Designing a minibinder against an exosome protein from a Euryarchaeota archaeon

The target is an exosome protein from a Euryarchaeota archaeon, and the sequence used here may cover only one of its domains.

Target sequence: MADDRFTVRVHVSAVDDVTVLHEALLAWLGEVNVERTSYASHAGPTMLTLSVELRRKADLRRAWSGLDEAALNTLLAEVGERLDDEGGLHFRVDLDRLVAGSVVLAAPGAPRSAKVRCKVAVYPGQTAEERLGAMIAFALQQTR

The binder is a largely helical miniprotein of 64 residues.

Starting sequence: MDYERLLAAAREALEQLRQGKPVRDSYTEYNRERGEPNIAPDLSKLSEEELEDVIAEAERRLAA

Modelled complex:
């Protein structure tokens, strides 16, 4: 069953304050459930991940509208290049800028990022690229 | 994030902790003075093992 999803994942390193990252996610996404998952690696420190999964149309719109205009323009131009085989759109948000209150794309190779995937329902006569492009374009109209 | 300053601050905090002295978070002070956001944990509240993890991660980031 295809349904809309917007997911954000952050790997929390030893140099990161989990509370600071948790609050940064809430500032971007609103009052959403932030899941903390941890597990011990074989010989290393405990691994911690913060995850958000959004399914409601209003929540997806809020998430998209939080991105700055430059990020939205870049993603709109690059939708086709960022799709996985299942029609999910991938991008990364700069983690330090997010903590500072700006939702911007991470630079290529940047080590500190939040990983985002967005997939939307696609009906007969549509493509994932068209649906995602329309969603991004709608968010752009809200920033103007 | 200024990994050189964080590394120095974490090493200082670890030394203070091992000596039984009050532990300071000089990295948070550094960022506050510069008006920069601070994403790092409060070094004054970390265990010895946690401080060692911060040091190792900062060293890895500087080596990259």
């Amino acid at each position: 069953m295809a349904d809309d999803r917007f997911t954000v994942r952050v790997h929390v390193s030893a140099v990161d304050d989990v509370t600071v990252l948790h609050e940064a996610l809430l500032a971007w996404l609103g009052e959403v459930n932030v899941e903390r998952t941890s597990y011990a690696s074989h010989a290393g420190p405990t691994m911690l991940t913060l995850s958000v999964e959004l399914r409601r149309k209003a929540d997806l719109r809020r998430a998209w509208s939080g991105l700055d205009e430059a990020a939205l323009n870049t993603l709109l131009a690059e939708v086709g290049e960022r799709l996985d085989d299942e029609g999910g759109l991938h991008f990364r948000v700069d983690l330090d800028r997010l903590v500072a209150g700006s939702v911007v794309l991470a630079a290529p190779g940047a080590p500190r990022s939040a990983k985002v995937r967005c997939k939307v329902a696609v009906y007969p006569g549509q493509t994932a690229e068209e649906r995602l492009g329309a969603m991004i374009a709608f968010a752009l109209q809200q920033t103007r | 994030m200024d990994y050189e300053r964080l590394l120095a601050a974490a090493r200082e905090a670890l030394e203070q902790l091992r000596q039984g002295k009050p532990v300071r978070d000089s990295y948070t002070e550094y960022n506050r003075e510069r008006g920069e956001p601070n994403i790092a944990p409060d070094l004054s509240k970390l265990s010895e093992e946690e401080l060692e993890d911060v040091i190792a991660e900062a060293e890895r980031r500087l080596a990259a």

The site on the target consists of a loop segment (S13, A14, V15, D16 and D17), the helical residues V20, D96, V99 and A100, and P111 and R112 from another loop. In the starting design, binder M1 and L6 rest against target V15, and binder E57 lies against target S13 and V15. A binder loop brings P37, I39 and P41 to the site, and binder R61 sits near target R112.

All structures and binding outcomes described here are computed predictions, not measurements. Each variant carries one or more replacements in the binder and is compared with the parent, meaning the best design up to that point.

1. I39S+E57Q+R61Y outperforms the starting design in silico by a wide margin. On helix 3, binder R61 holds a positive charge close to target R112, whereas Y61 lies against target V15, P111 and R112. Binder Y3 also gains a hydrogen bond and close contact with target R112. In the loop, S39 keeps the backbone hydrogen bond to target D17 and the contact with V99, but gives up the isoleucine's contacts with target L21, L95 and R112. Q57, on helix 3, meets target S13 and V15 just as the glutamate does. Trading charge repulsion for an aromatic surface is a plausible source of the gain, although this variant cannot separate the three replacements. All three are carried forward in the new parent.

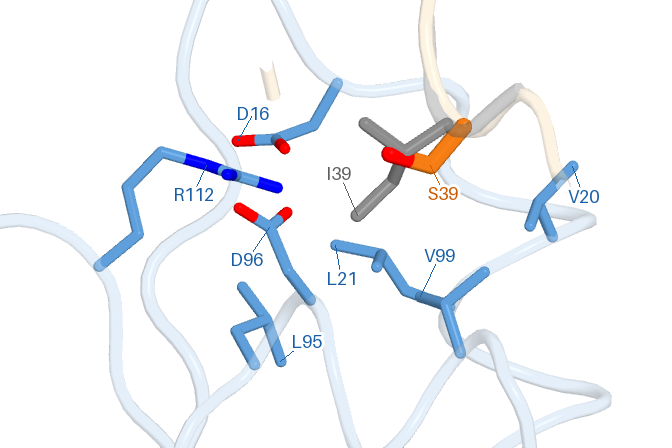
Binder I39S among target V20, L21, L95, V99 and R112, with the old side chain in gray, the new one in orange and target residues in blue. Dashes in these pictures mark polar contacts in a single prediction; a bond that most other predictions lack is treated as absent in the text.

2. S39E is expected to reduce affinity sharply. The parent's serine sits against target V99 while its backbone bonds to target D17, but with glutamate in this loop position the binder has no reliable placement on the target. A negative charge may be poorly tolerated near the acidic target residues D16, D17 and D96. The parent keeps S39.

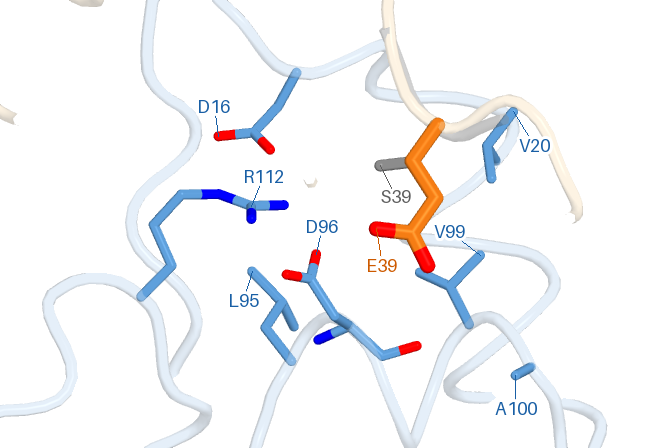
S39E superimposed on the parent's pose, near target D16, V20, D96, V99 and R112.

3. M1L underperforms the parent in silico. At the binder's N terminus, both residues contact target V15 and R112 and form a backbone hydrogen bond to target D96, so the contacts do not explain the loss. The flexible, unbranched methionine may simply fit this space better than leucine, and it is retained.

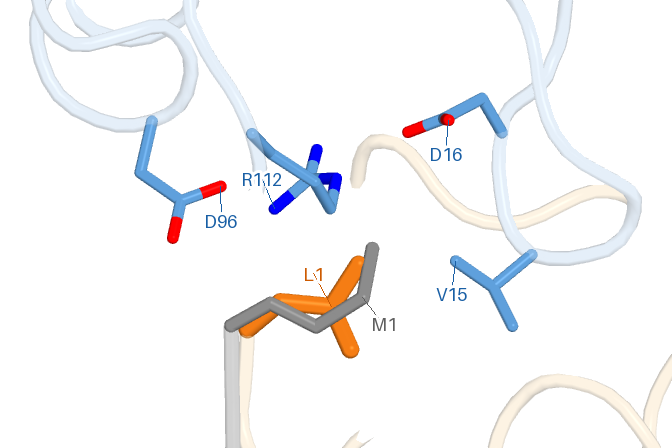
M1L beside target V15, D16, D96 and R112.

4. N38Y+S39F+V54Y underperforms heavily in silico and is dropped. In the parent, loop residue N38 only grazes target V20, S39 sits at target D17 and V99, and V54 on helix 3 rests against target A14. The variant yields no dependable binding geometry. Three large aromatic rings could crowd the interface and displace the loop backbone, but the loss cannot be assigned to any one of them.

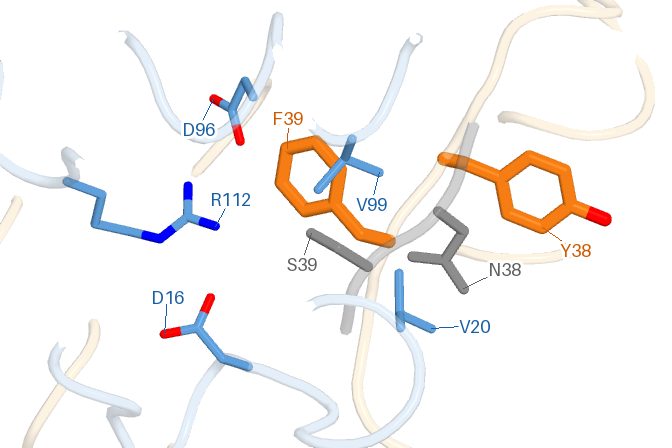
S39F and N38Y overlaid on the parent's pose, with target D16, V20, D96, V99 and R112.

5. R24H is expected to enhance affinity. Neither arginine nor histidine at this binder loop position makes a lasting contact with the target, so the interface offers no direct explanation. An indirect effect on the binder's shape or charge is possible. The variant with H24 becomes the parent.

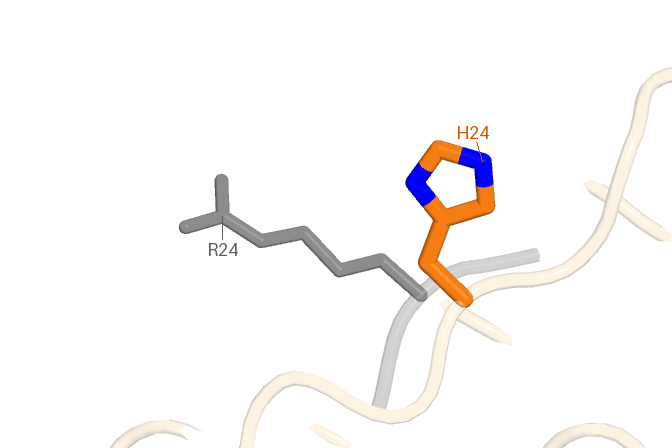
R24H in the binder, with no target residue near enough to be drawn.

6. With S39A, a large reduction in affinity is expected. In the current parent, S39 contacts target V20 and V99 and pairs its backbone with target D17, whereas the alanine variant cannot be placed with confidence. This is a striking result for the removal of a hydroxyl group. The contacts do not account for it, since alanine could in principle make the same backbone bond. Serine stays.

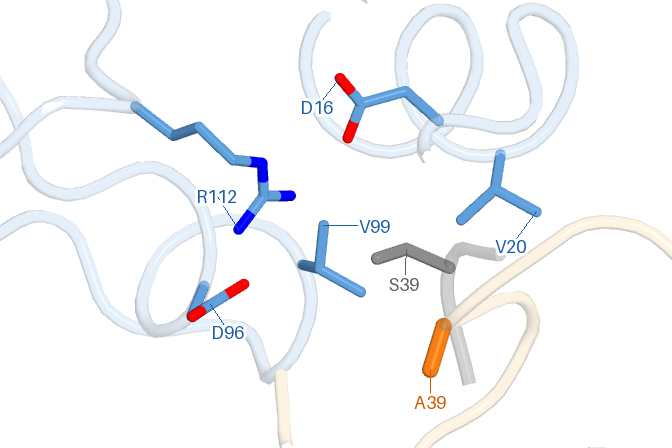
S39A laid over the parent's pose, surrounded by target D16, V20, D96, V99 and R112.

7. D53G performs about level with the parent in silico. The aspartate on helix 3 only brushes target A14 and P45, and glycine retains a faint contact with A14. The side chain appears to contribute little at this edge of the interface, and the replacement is not adopted.

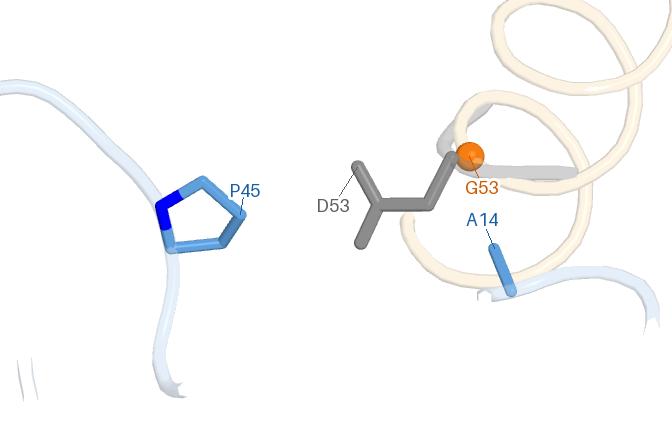
D53G next to target A14 and P45.

8. A40L+P41V+V54F is expected to reduce affinity greatly. In the parent's loop, A40 lightly touches target V15 and D17, and P41 lies against target V15 and D16. Binder V54 meets target A14 from helix 3. No trustworthy arrangement of the complex emerges for the variant. Losing proline's rigidity could loosen the loop, and added bulk at 40 or 54 could obstruct the fit, but these possibilities are not separated here. The parent is unchanged.

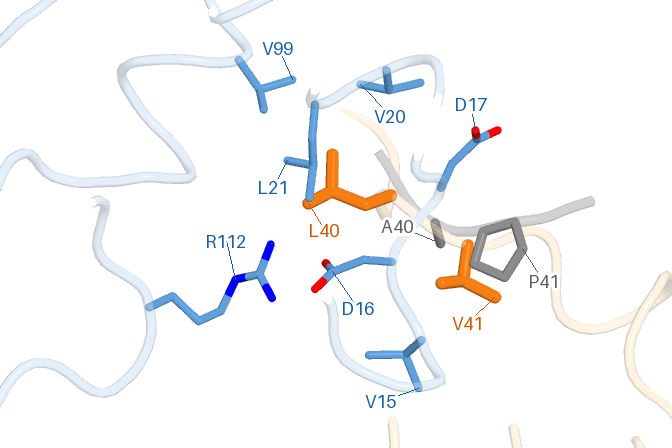
P41V and A40L with nearby target residues, including V15, D16, D17 and V20.

9. L17K outperforms the parent in silico. This binder position lies on helix 1 and has no persistent contact with the target before or after the replacement, which leaves the gain unexplained. Exchanging a hydrophobic side chain for a charged one may act through the binder's own fold or surface. Binder K17 is carried forward.

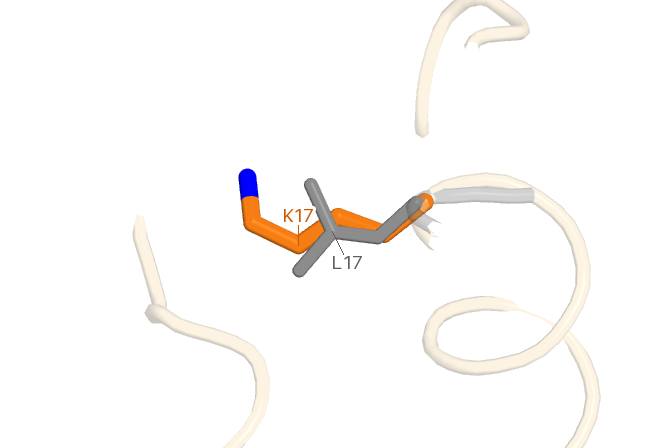
L17K in the binder, too far from the target for any of its residues to appear.

10. Y61Q underperforms the new parent in silico by a large margin. Tyrosine on helix 3 spans target V15, P111 and R112, while glutamine only just reaches P111. Binder Y3 also loses its hydrogen bond to target R112, and a new one from binder S39 to that arginine evidently does not compensate. A broad ring suits the nonpolar faces of valine and proline and can lie alongside an arginine, so Y61 probably both covers this patch and helps position target R112. Tyrosine is kept.

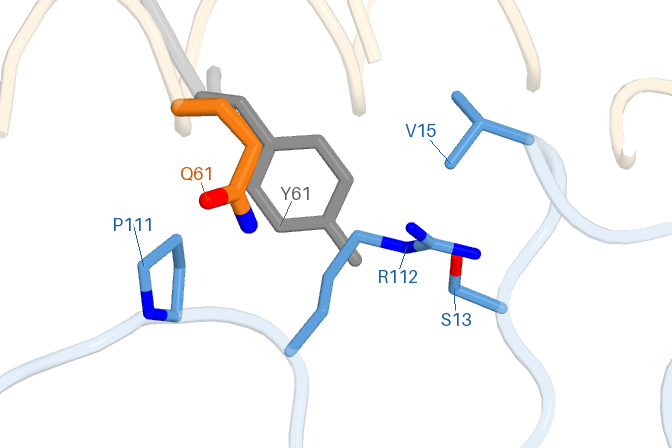
Y61Q facing target S13, V15, P111 and R112.

11. S39G is expected to leave affinity about the same. Glycine preserves the loop's backbone hydrogen bond with target D17 but loses the serine's contacts with target V20 and V99. This suggests that the backbone pairing matters more than those contacts. Size alone cannot explain why glycine is tolerated and alanine is not, although the two may favor different loop conformations. S39 remains in the parent.

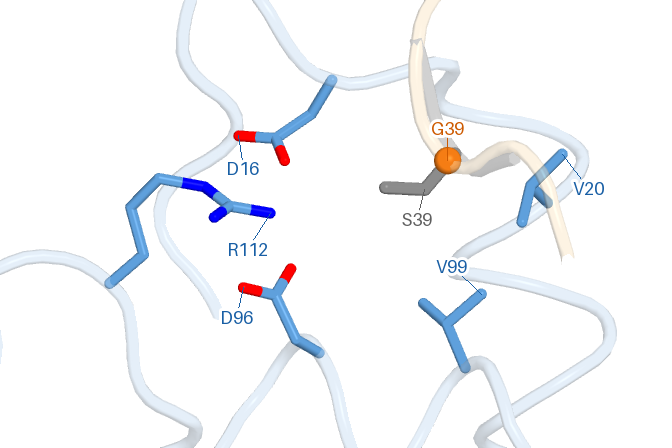
S39G near target D16, V20, D96, V99 and R112.

12. For V54A, the prediction is reduced affinity. Valine on helix 3 sits snugly against target A14, whereas alanine makes only glancing contact with target A14 and V15. The shorter side chain probably leaves a small hydrophobic contact unfilled, and the parent retains V54.

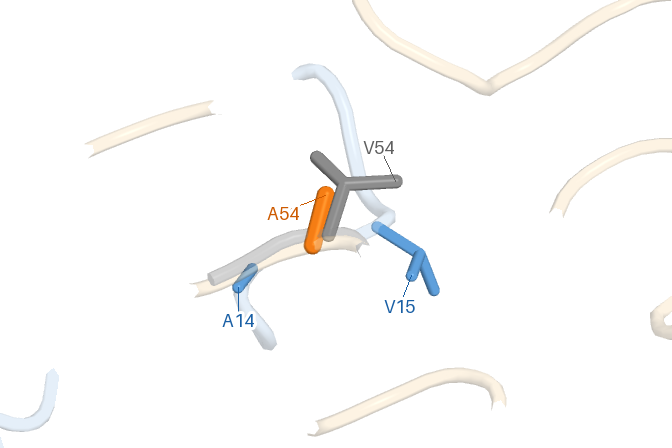
V54A opposite target A14 and V15.

13. M1E+Y3E+A40P strongly underperforms in silico and is set aside. In the parent, M1 contacts target V15, D96 and R112, Y3 on helix 1 hydrogen-bonds to target R112, and loop residue A40 skims target V15 and D17. The variant has no well-defined bound position. Glutamates might seem suited to target R112, but they remove nonpolar surface and bring negative charge toward target D16 and D96. Proline could also distort the loop next to binder S39. Any of these effects could contribute.

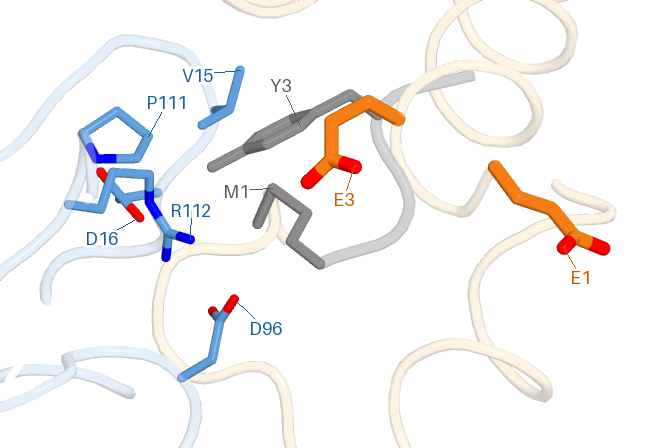
M1E and Y3E superimposed on the parent's pose, with target V15, D16, D96, P111 and R112.

14. P37K roughly matches the parent in silico. Proline in the binder loop rests on target A100, while lysine contacts target V99 instead, and binder S39 loses its contact with target V20. The nonpolar stem of lysine may provide a comparable surface against the target helix. With no clear gain, P37 stays.

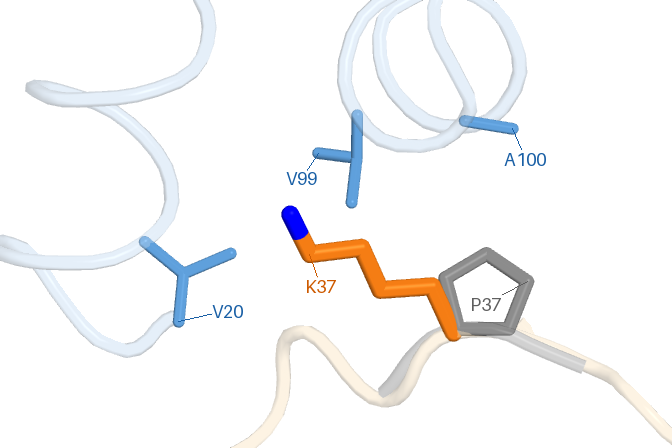
P37K alongside target V20, V99 and A100.

15. D53G, now made in the parent that carries K17, again leaves expected affinity essentially unchanged. Aspartate and glycine both make only marginal contact with target A14, consistent with a minor role for this helix 3 side chain. The parent keeps D53.

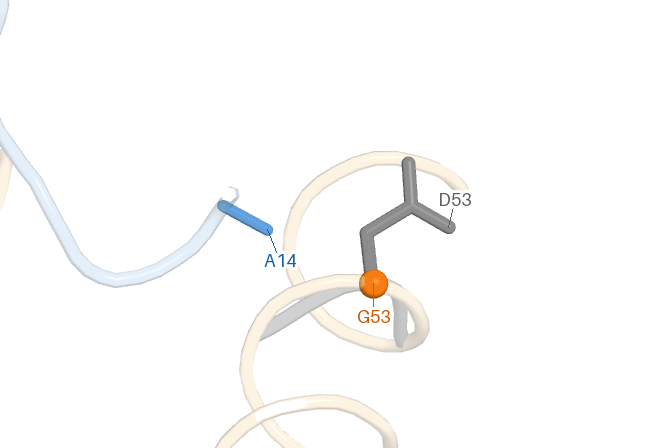
D53G beside target A14.

16. M1P+Y3I+P37Y is expected to reduce affinity severely and is not carried forward. The parent uses M1 against target V15, D96 and R112, Y3 against target R112, and P37 against target A100. The variant's position on the target is uncertain. Proline constrains the N-terminal backbone, isoleucine lacks tyrosine's ring and hydroxyl, and tyrosine adds bulk to the loop. Disruption around target R112 is a reasonable inference, though no single replacement can be blamed.

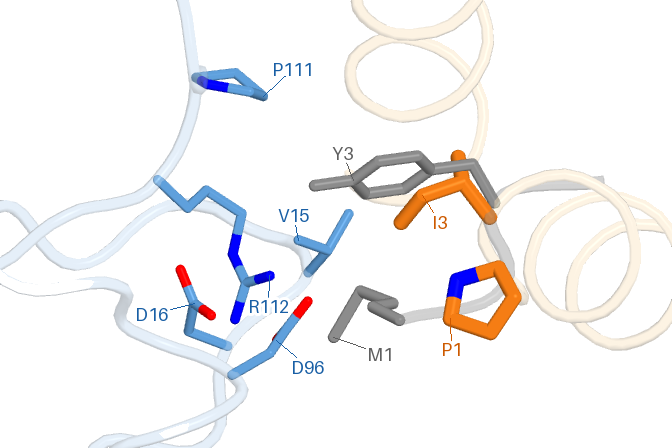
M1P and Y3I overlaid on the parent's pose, near target V15, D16, D96, P111 and R112.

17. L6N underperforms the parent in silico. Leucine on helix 1 lies against target V15, which the polar asparagine scarcely reaches. Binder Y3 gains contact with target P111 but loses its hydrogen bond to target R112, and binder S39 loses contact with target V20. Leucine therefore seems to help cover the valine and to steady the surrounding interface, and it is retained.

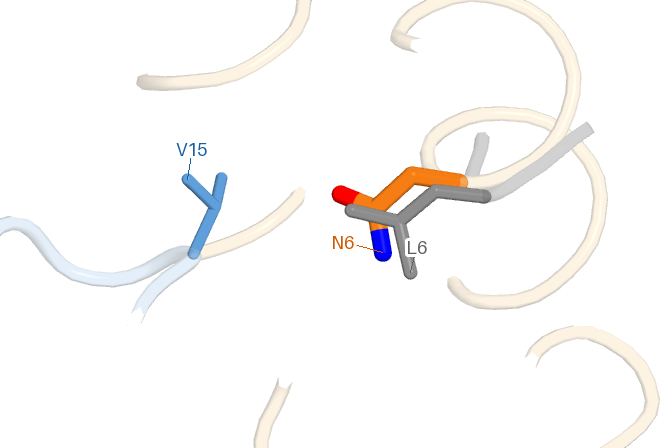
L6N next to target V15.

The best design overall is variant 9, which carries L17K+R24H+I39S+E57Q+R61Y. It far outperforms the starting design in silico, and its interface is predicted with confidence.

Final sequence: MDYERLLAAAREALEQKRQGKPVHDSYTEYNRERGEPNSAPDLSKLSEEELEDVIAQAERYLAA

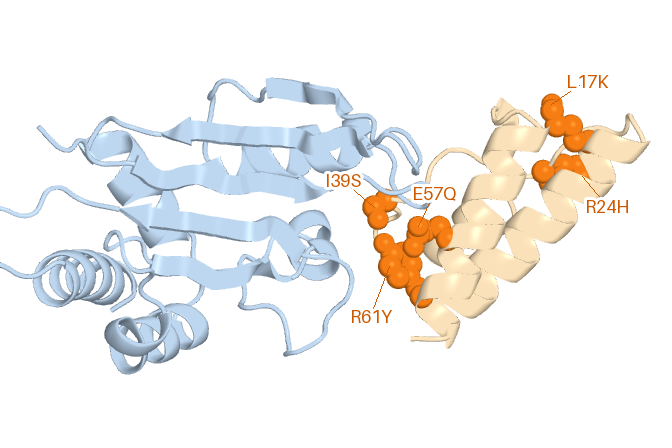
The whole final complex, with the target in pale blue, the binder in pale orange and side chains that differ from the start as orange spheres.

The predictions favor a binder that surrounds target V15 with nonpolar surface and meets target R112 with uncharged, especially aromatic, side chains. Binder M1, L6, P41, Q57 and Y61 gather around the valine, while M1, Y3 and Y61 engage the arginine, with Y3 supplying a hydrogen bond. Single replacements support tyrosine at 61 most strongly among these, along with methionine at 1 and leucine at 6. Valine is also preferred to alanine at 54, against target A14. The roles of binder Y3, P41 and Q57 rest only on contacts and combined replacements.

In the binder loop, the predictions favor a backbone hydrogen bond from position 39 to target D17, with serine or glycine at that position. Lysine is tolerated at 37 and glycine at 53, and binder K17 and H24 are favored for reasons the contacts do not reveal. The choices to avoid are alanine or glutamate at 39, leucine at 1, a small polar residue at 6, loss of the ring at 61 and, probably, positive charge beside target R112. Combinations that replace both M1 and Y3, or that add bulk to the loop and position 54 together, are also strongly disfavored in the predictions.